A nanobody against a molybdopterin synthase sulfur carrier subunit

The target is the sulfur carrier subunit of molybdopterin synthase from a Myxococcales bacterium, a small protein that supplies sulfur for making the molybdenum cofactor. The site spans a strand, the loop after it and a neighbouring helix, and mixes hydrophobic patches with acidic side chains. The binder is a nanobody, and both chains are numbered sequentially, with no antibody scheme.

Target sequence: MVEGRFGVQTPFQTLSSDSRLMGIEVLLFGPLAESFGAECLRMDYVEGMRCADLHAQLHQLRPDLSSLLDSCRWAQNHRFVSLDSLVMRTDELAVIPPVAGG

Starting nanobody: QVQLQESGGGLVQAGGSLTLSCAVSGLTFSTSNMGWFRQAPGKEREFVAAILSGSGSTYYTDSVKGRFTISRDNAKNTVFLQMNSLKPEDTAVYYCAARELTLDRSLGEVSISDYWGQGTQVTVSS

Every structure and outcome here is computed, not measured. Each design is made from the incumbent, the best design so far, and compared with it.

At the start, the nanobody's CDR1 and CDR2 loops meet the target helix at Asp53 and Gln60, and CDR2 also covers the target's Val46 and Met49. CDR3 runs across the target strand from Leu41 to Asp44.

The first design combines S30D and S53D. Binder Ser30 in CDR1 hydrogen-bonds to target Gln60 through its backbone, and Ser53 in CDR2 bonds to the same glutamine. The result is a large predicted loss. The nanobody cannot be placed reliably, so there are no new contacts to read. Two carboxylates may be costly near an already acidic helix, but their effects cannot be separated.

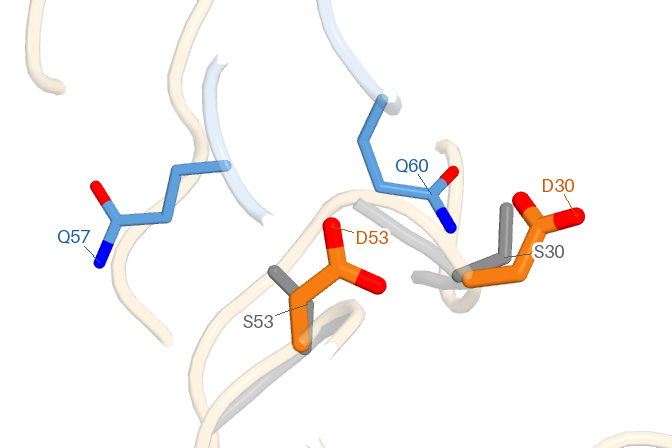
S30D and S53D near target Gln57 and Gln60, with old side chains gray, new ones orange and target residues blue. Each close-up shows one of several predicted models, with close polar atoms joined by dashes; a bond that most other predictions lack is treated as absent in the text.

R105D replaces a CDR3 arginine that forms a salt bridge with target Asp64 while lying against the like-charged target Arg62. A plain loss is predicted. The aspartate finds no lasting partner, and binder Tyr59 loses touch with target Val46. Relief from repulsion apparently does not repay the reach and salt bridge of arginine.

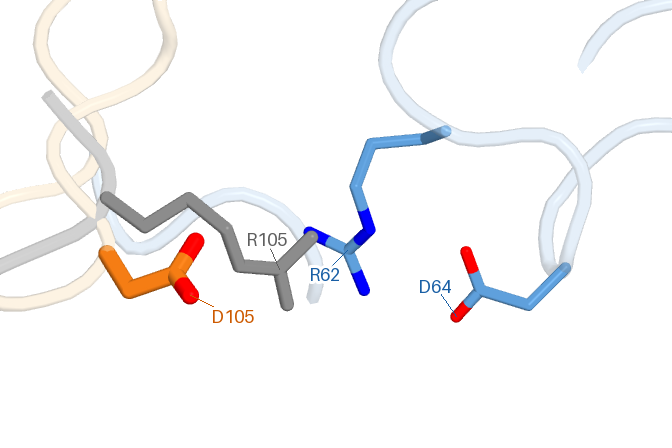
R105D beside target Arg62 and Asp64.

Y59F removes the hydroxyl from a CDR2 tyrosine that rests on target Val46, Gly48 and Met49 and hydrogen-bonds to target Asp53. This brings a plain predicted gain and becomes the incumbent. Phenylalanine keeps all three packing partners, and binder Leu103 gains contact with target Phe36. The ring seems to be what counts; the hydroxyl's bond may not cover the cost of taking it out of water.

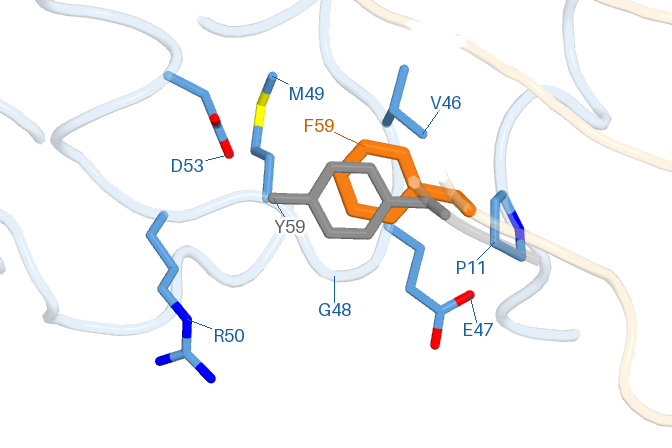
Y59F among target Val46, Gly48, Met49 and Asp53.

S53P and G54N change adjacent CDR2 residues. In the incumbent both only graze target Gln60, and the glycine also brushes target Ala56. The predicted loss is large, and no dependable binding arrangement emerges. Such light contacts explain little, but proline restricts the backbone and asparagine adds bulk, so either could distort the turn.

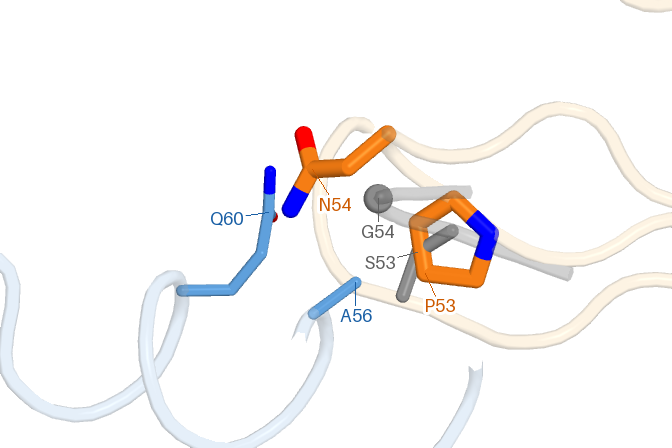
S53P and G54N, overlaid on the earlier design's pose, by target Ala56 and Gln60.

F59Y with R105Y alters the ring on target Val46, Gly48 and Met49 and the arginine bridging to target Asp64. Together they give a large predicted loss. Binder Tyr59 recovers its bond to target Asp53, while Tyr105 leans on target Arg62 without a salt bridge. The hydroxyl alone made only a plain difference earlier, so the arginine's removal probably adds to the cost.

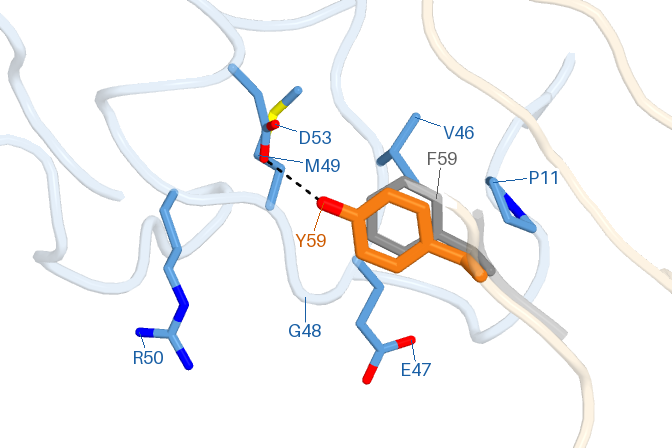
F59Y with target Val46, Gly48, Met49 and Asp53.

F59Y at the same patch is next paired with I112V, which shortens a CDR3 residue lying on target Arg42 and Met43. The outcome is a plain predicted loss. The nanobody repositions, its tyrosine bonds to target Asp53 and the Gly48 backbone, and its valine only skims target Arg42 and Asp44. The restored hydroxyl could account for this alone, although thinner packing may contribute.

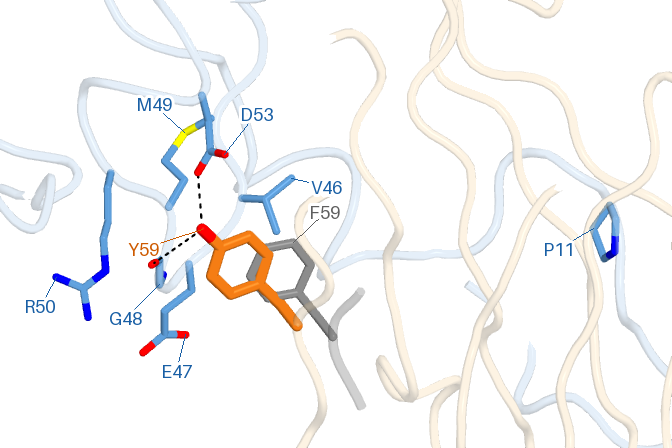
F59Y facing target Gly48 and Asp53, near Val46 and Met49.

G108N and D114E both fall in CDR3. The glycine lightly touches the target between Phe36 and Leu41, and the aspartate contacts target Leu15 and Met22. A plain predicted gain makes this the incumbent, carrying Phe59 forward. In an adjusted orientation, Asn108 lies against target Gly37 and bonds to its backbone, while Glu114 retains target Met22. Binder Leu101 gains target Met43, though Leu103 leaves target Phe36 and Arg105 gives up its salt bridge, which is evidently dispensable here. The new hydrogen bond may help, but neither replacement is isolated.

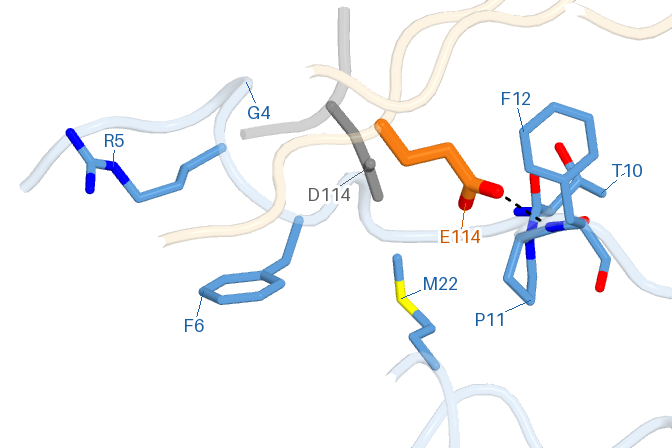
D114E near target Phe6, Phe12 and Met22.

L52G and E114T remove a CDR2 leucine lying over target Met49 and Asp53 and the glutamate against target Met22. A large predicted loss follows, with the docking left uncertain. Glycine presumably leaves a hydrophobic gap and threonine may lack reach; either could be responsible.

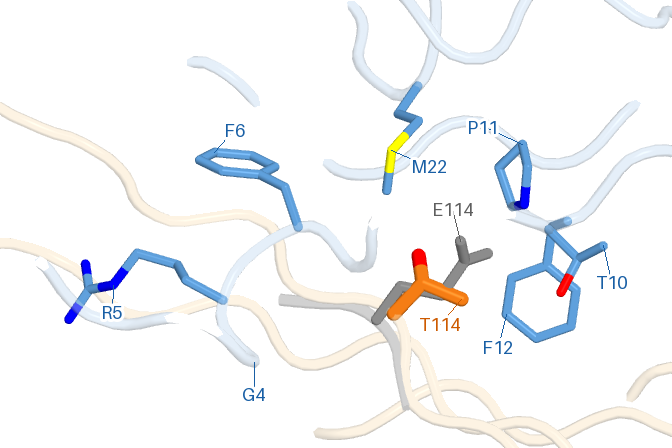
E114T, overlaid on the earlier design's pose, near target Phe12 and Met22.

L103V and E114I place β-branched residues in CDR3, where leucine touches target Arg62 and glutamate touches target Met22. This too is a large predicted loss, without a trustworthy model of the complex. Branching near the backbone may disturb the loop, though position 114 is never changed alone.

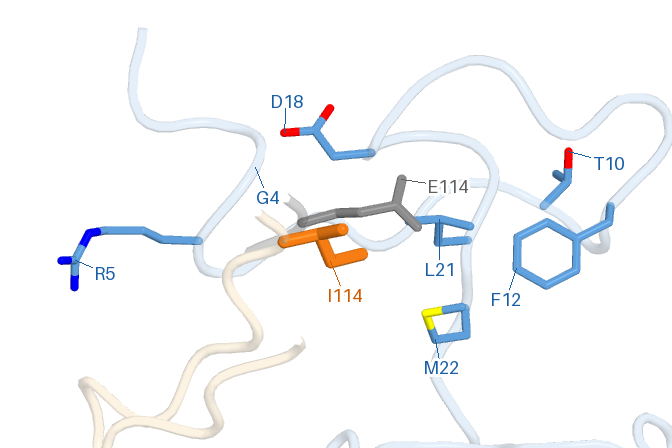
E114I near target Phe12, Leu21 and Met22.

S53G and F59G strip two CDR2 side chains, the serine now bonded to target Gln60 and the ring on target Val46, Gly48 and Met49. The pair produces a large predicted loss. The glycines keep only faint contact with target Gln60 and Val46, respectively, and as the nanobody moves, its Ser30 and Asn108 lose their hydrogen bonds. The missing ring is a likely cause, though greater loop flexibility may share the blame.

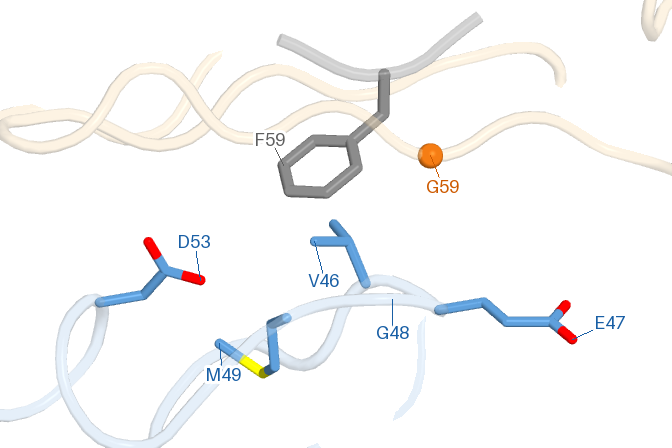
S53G's companion replacement, F59G, over target Val46, Gly48 and Met49.

S30R lengthens the CDR1 residue whose backbone bonds to target Gln60. The prediction is essentially unchanged, and the incumbent stays. Arginine makes the same bond and adds nothing, as might be expected when the main chain supplies the contact.

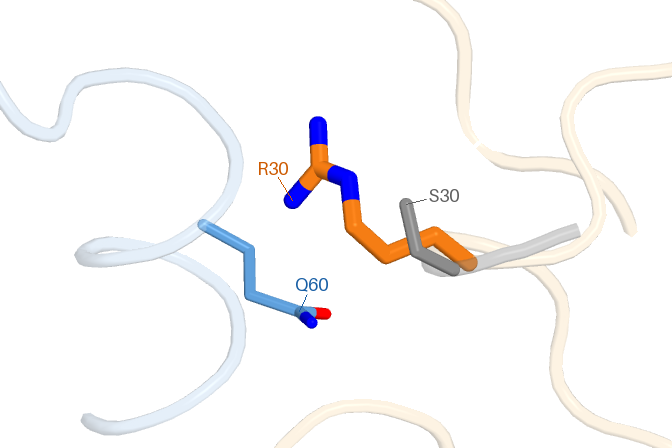
S30R beside target Gln60.

R99I replaces the CDR3 arginine that lies against target Asp44 and forms a salt bridge with it. On its own, it causes a large predicted loss. Isoleucine still touches the aspartate, but the nanobody shifts and its Leu101 loses that same residue. A covered carboxylate without a countercharge is the likely penalty.

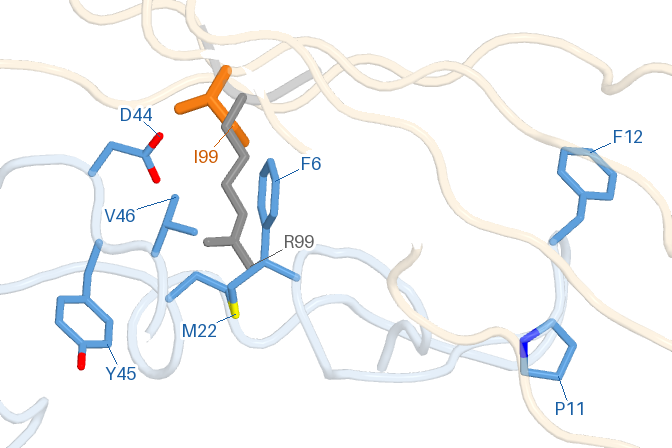
R99I by target Met22, Asp44 and Val46.

T31N and S113N change a CDR1 threonine resting on target Gln60 and a CDR3 serine with no regular partner. No appreciable change is predicted, so neither is kept. Asn31 grazes target Gln60 and Leu61, and Asn113 stays unengaged. With some movement, binder Asn33 gains a bond to target Gln57, while Ser53 loses target Gln60 and Leu101 loses target Asp44. These exchanges may roughly cancel.

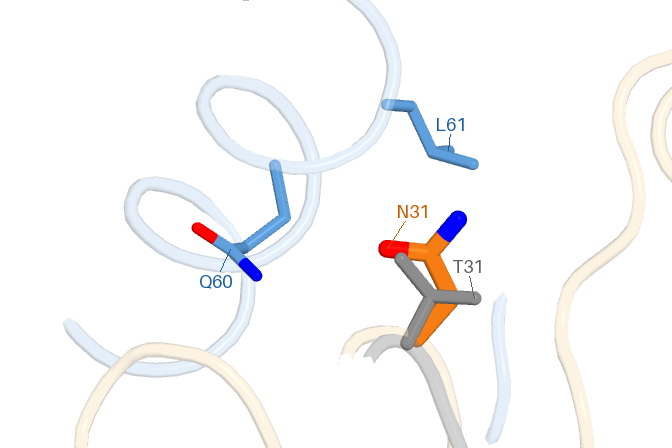
T31N near target Gln60 and Leu61.

G35E and S57K put charges at a binder glycine with no consistent target contact and a CDR2 serine bonded to target Asp53. The design shows a large predicted loss. Lys57 forms a salt bridge with that aspartate, but Glu35 comes close to target Asp44. The displaced nanobody gains packing against target Phe36, Val46 and Leu61, yet loses its Ser30 and Thr31 contacts with target Gln60 and its Ser55 bond to target Asp53. Repulsion between the acids or crowding by lysine could outweigh the new bridge.

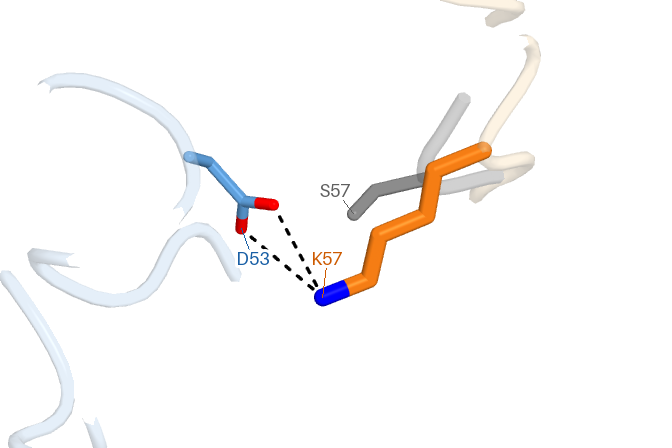
S57K beside target Asp53.

G54L adds a side chain to the CDR2 glycine, whose backbone bonds to target Gln60 in this incumbent. The predicted loss is large. No convincing placement is found, suggesting that the turn needs glycine's small size or backbone freedom.

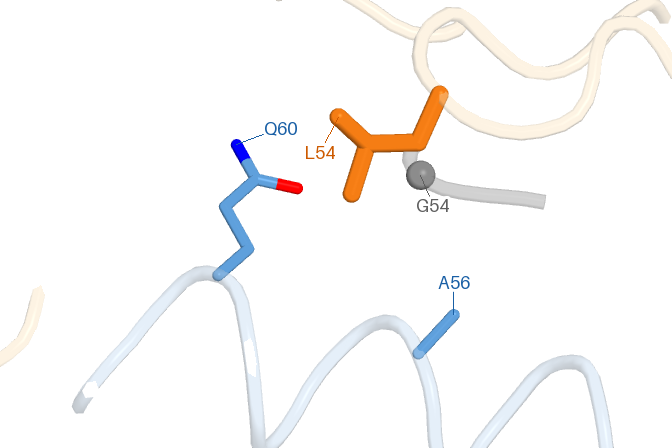
G54L near target Ala56 and Gln60.

G54L, at that same contact with target Gln60, now accompanies N108H, which replaces the asparagine bonded to target Gly37. Again a large loss is predicted. Leu54 meets target Ala56 and Gln60, while His108 touches target Gly37 and bonds to the backbone of target Phe36. In the altered arrangement binder Val110 gains target Leu61, but Ser30 loses its bond and Ser55 its packing. The leucine suffices to explain the loss, leaving histidine's effect unknown.

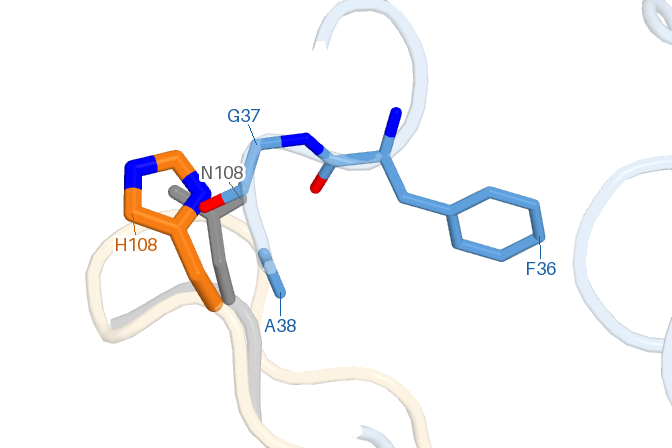
N108H by target Phe36, Gly37 and Ala38.

V110W and I112L change CDR3 residues resting on target Leu41 and Arg42, respectively. They yield a plain predicted gain and form the new incumbent. Tryptophan spans target Phe36 and Leu41 and hydrogen-bonds to the Phe36 backbone, while leucine meets target Met22 and Asp44. The nanobody resettles, giving up the Ser53 bond to target Gln60 and the Leu101 contacts with target Met43 and Asp44. Better hydrophobic coverage plausibly compensates, though the credit cannot be divided.

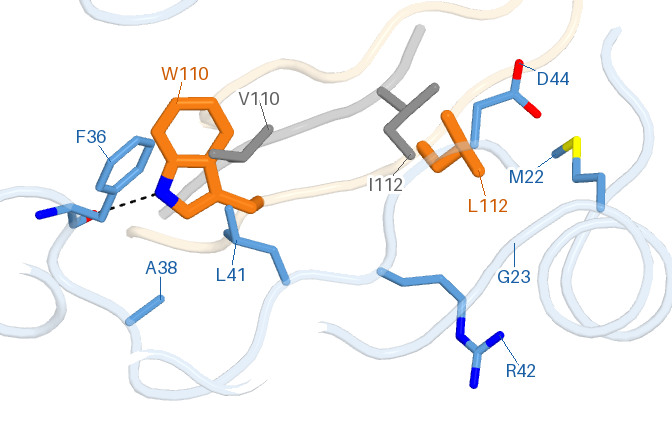
V110W and I112L among target Met22, Phe36, Leu41, Arg42 and Asp44.

This design is the best overall. It carries Y59F, G108N, V110W, I112L and D114E, and shows a large predicted gain over the start, with a confidently modelled interface.

Final nanobody: QVQLQESGGGLVQAGGSLTLSCAVSGLTFSTSNMGWFRQAPGKEREFVAAILSGSGSTFYTDSVKGRFTISRDNAKNTVFLQMNSLKPEDTAVYYCAARELTLDRSLNEWSLSEYWGQGTQVTVSS

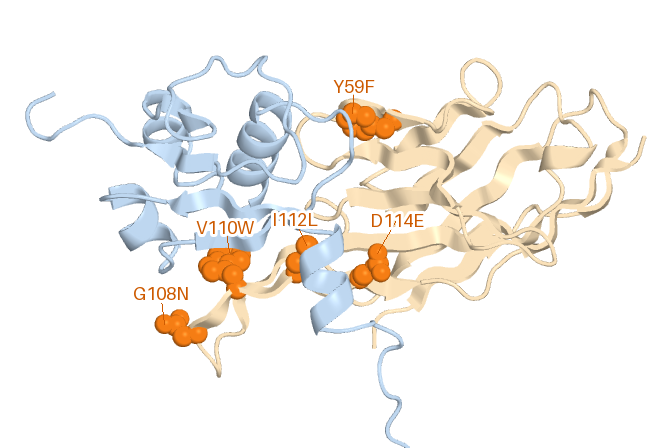
The final complex, with the target pale blue, the binder pale orange and side chains that differ from the start as orange spheres.

The predictions favor a binder that pairs this target's acids and covers its hydrophobic patches. Target Asp44 is served by binder Arg99, supported by Asn33. At the helix, binder Ser55 and Ser57 bond to target Asp53, Ser30 and Thr31 meet target Gln60, and position 54 does best as glycine. The target's Val46 and Met49 suit leucine at binder position 52 and a ring without a hydroxyl at 59. In CDR3, the favored combination sets Trp110 on target Phe36 and Leu41, Leu112 and Glu114 on target Met22, and Leu101 on target Leu61. Binder Asn108 and Arg105 remain, although neither is among the final contacts.

The predictions disfavor removing the charge at binder position 99, adding bulk at 54 and placing aspartate at 105. Less certainly, because these changes come in pairs, they disfavor stripping CDR2's hydrophobic side chains and bringing new acids near the target's own. An extra hydrogen bond or salt bridge is no guarantee of a predicted gain.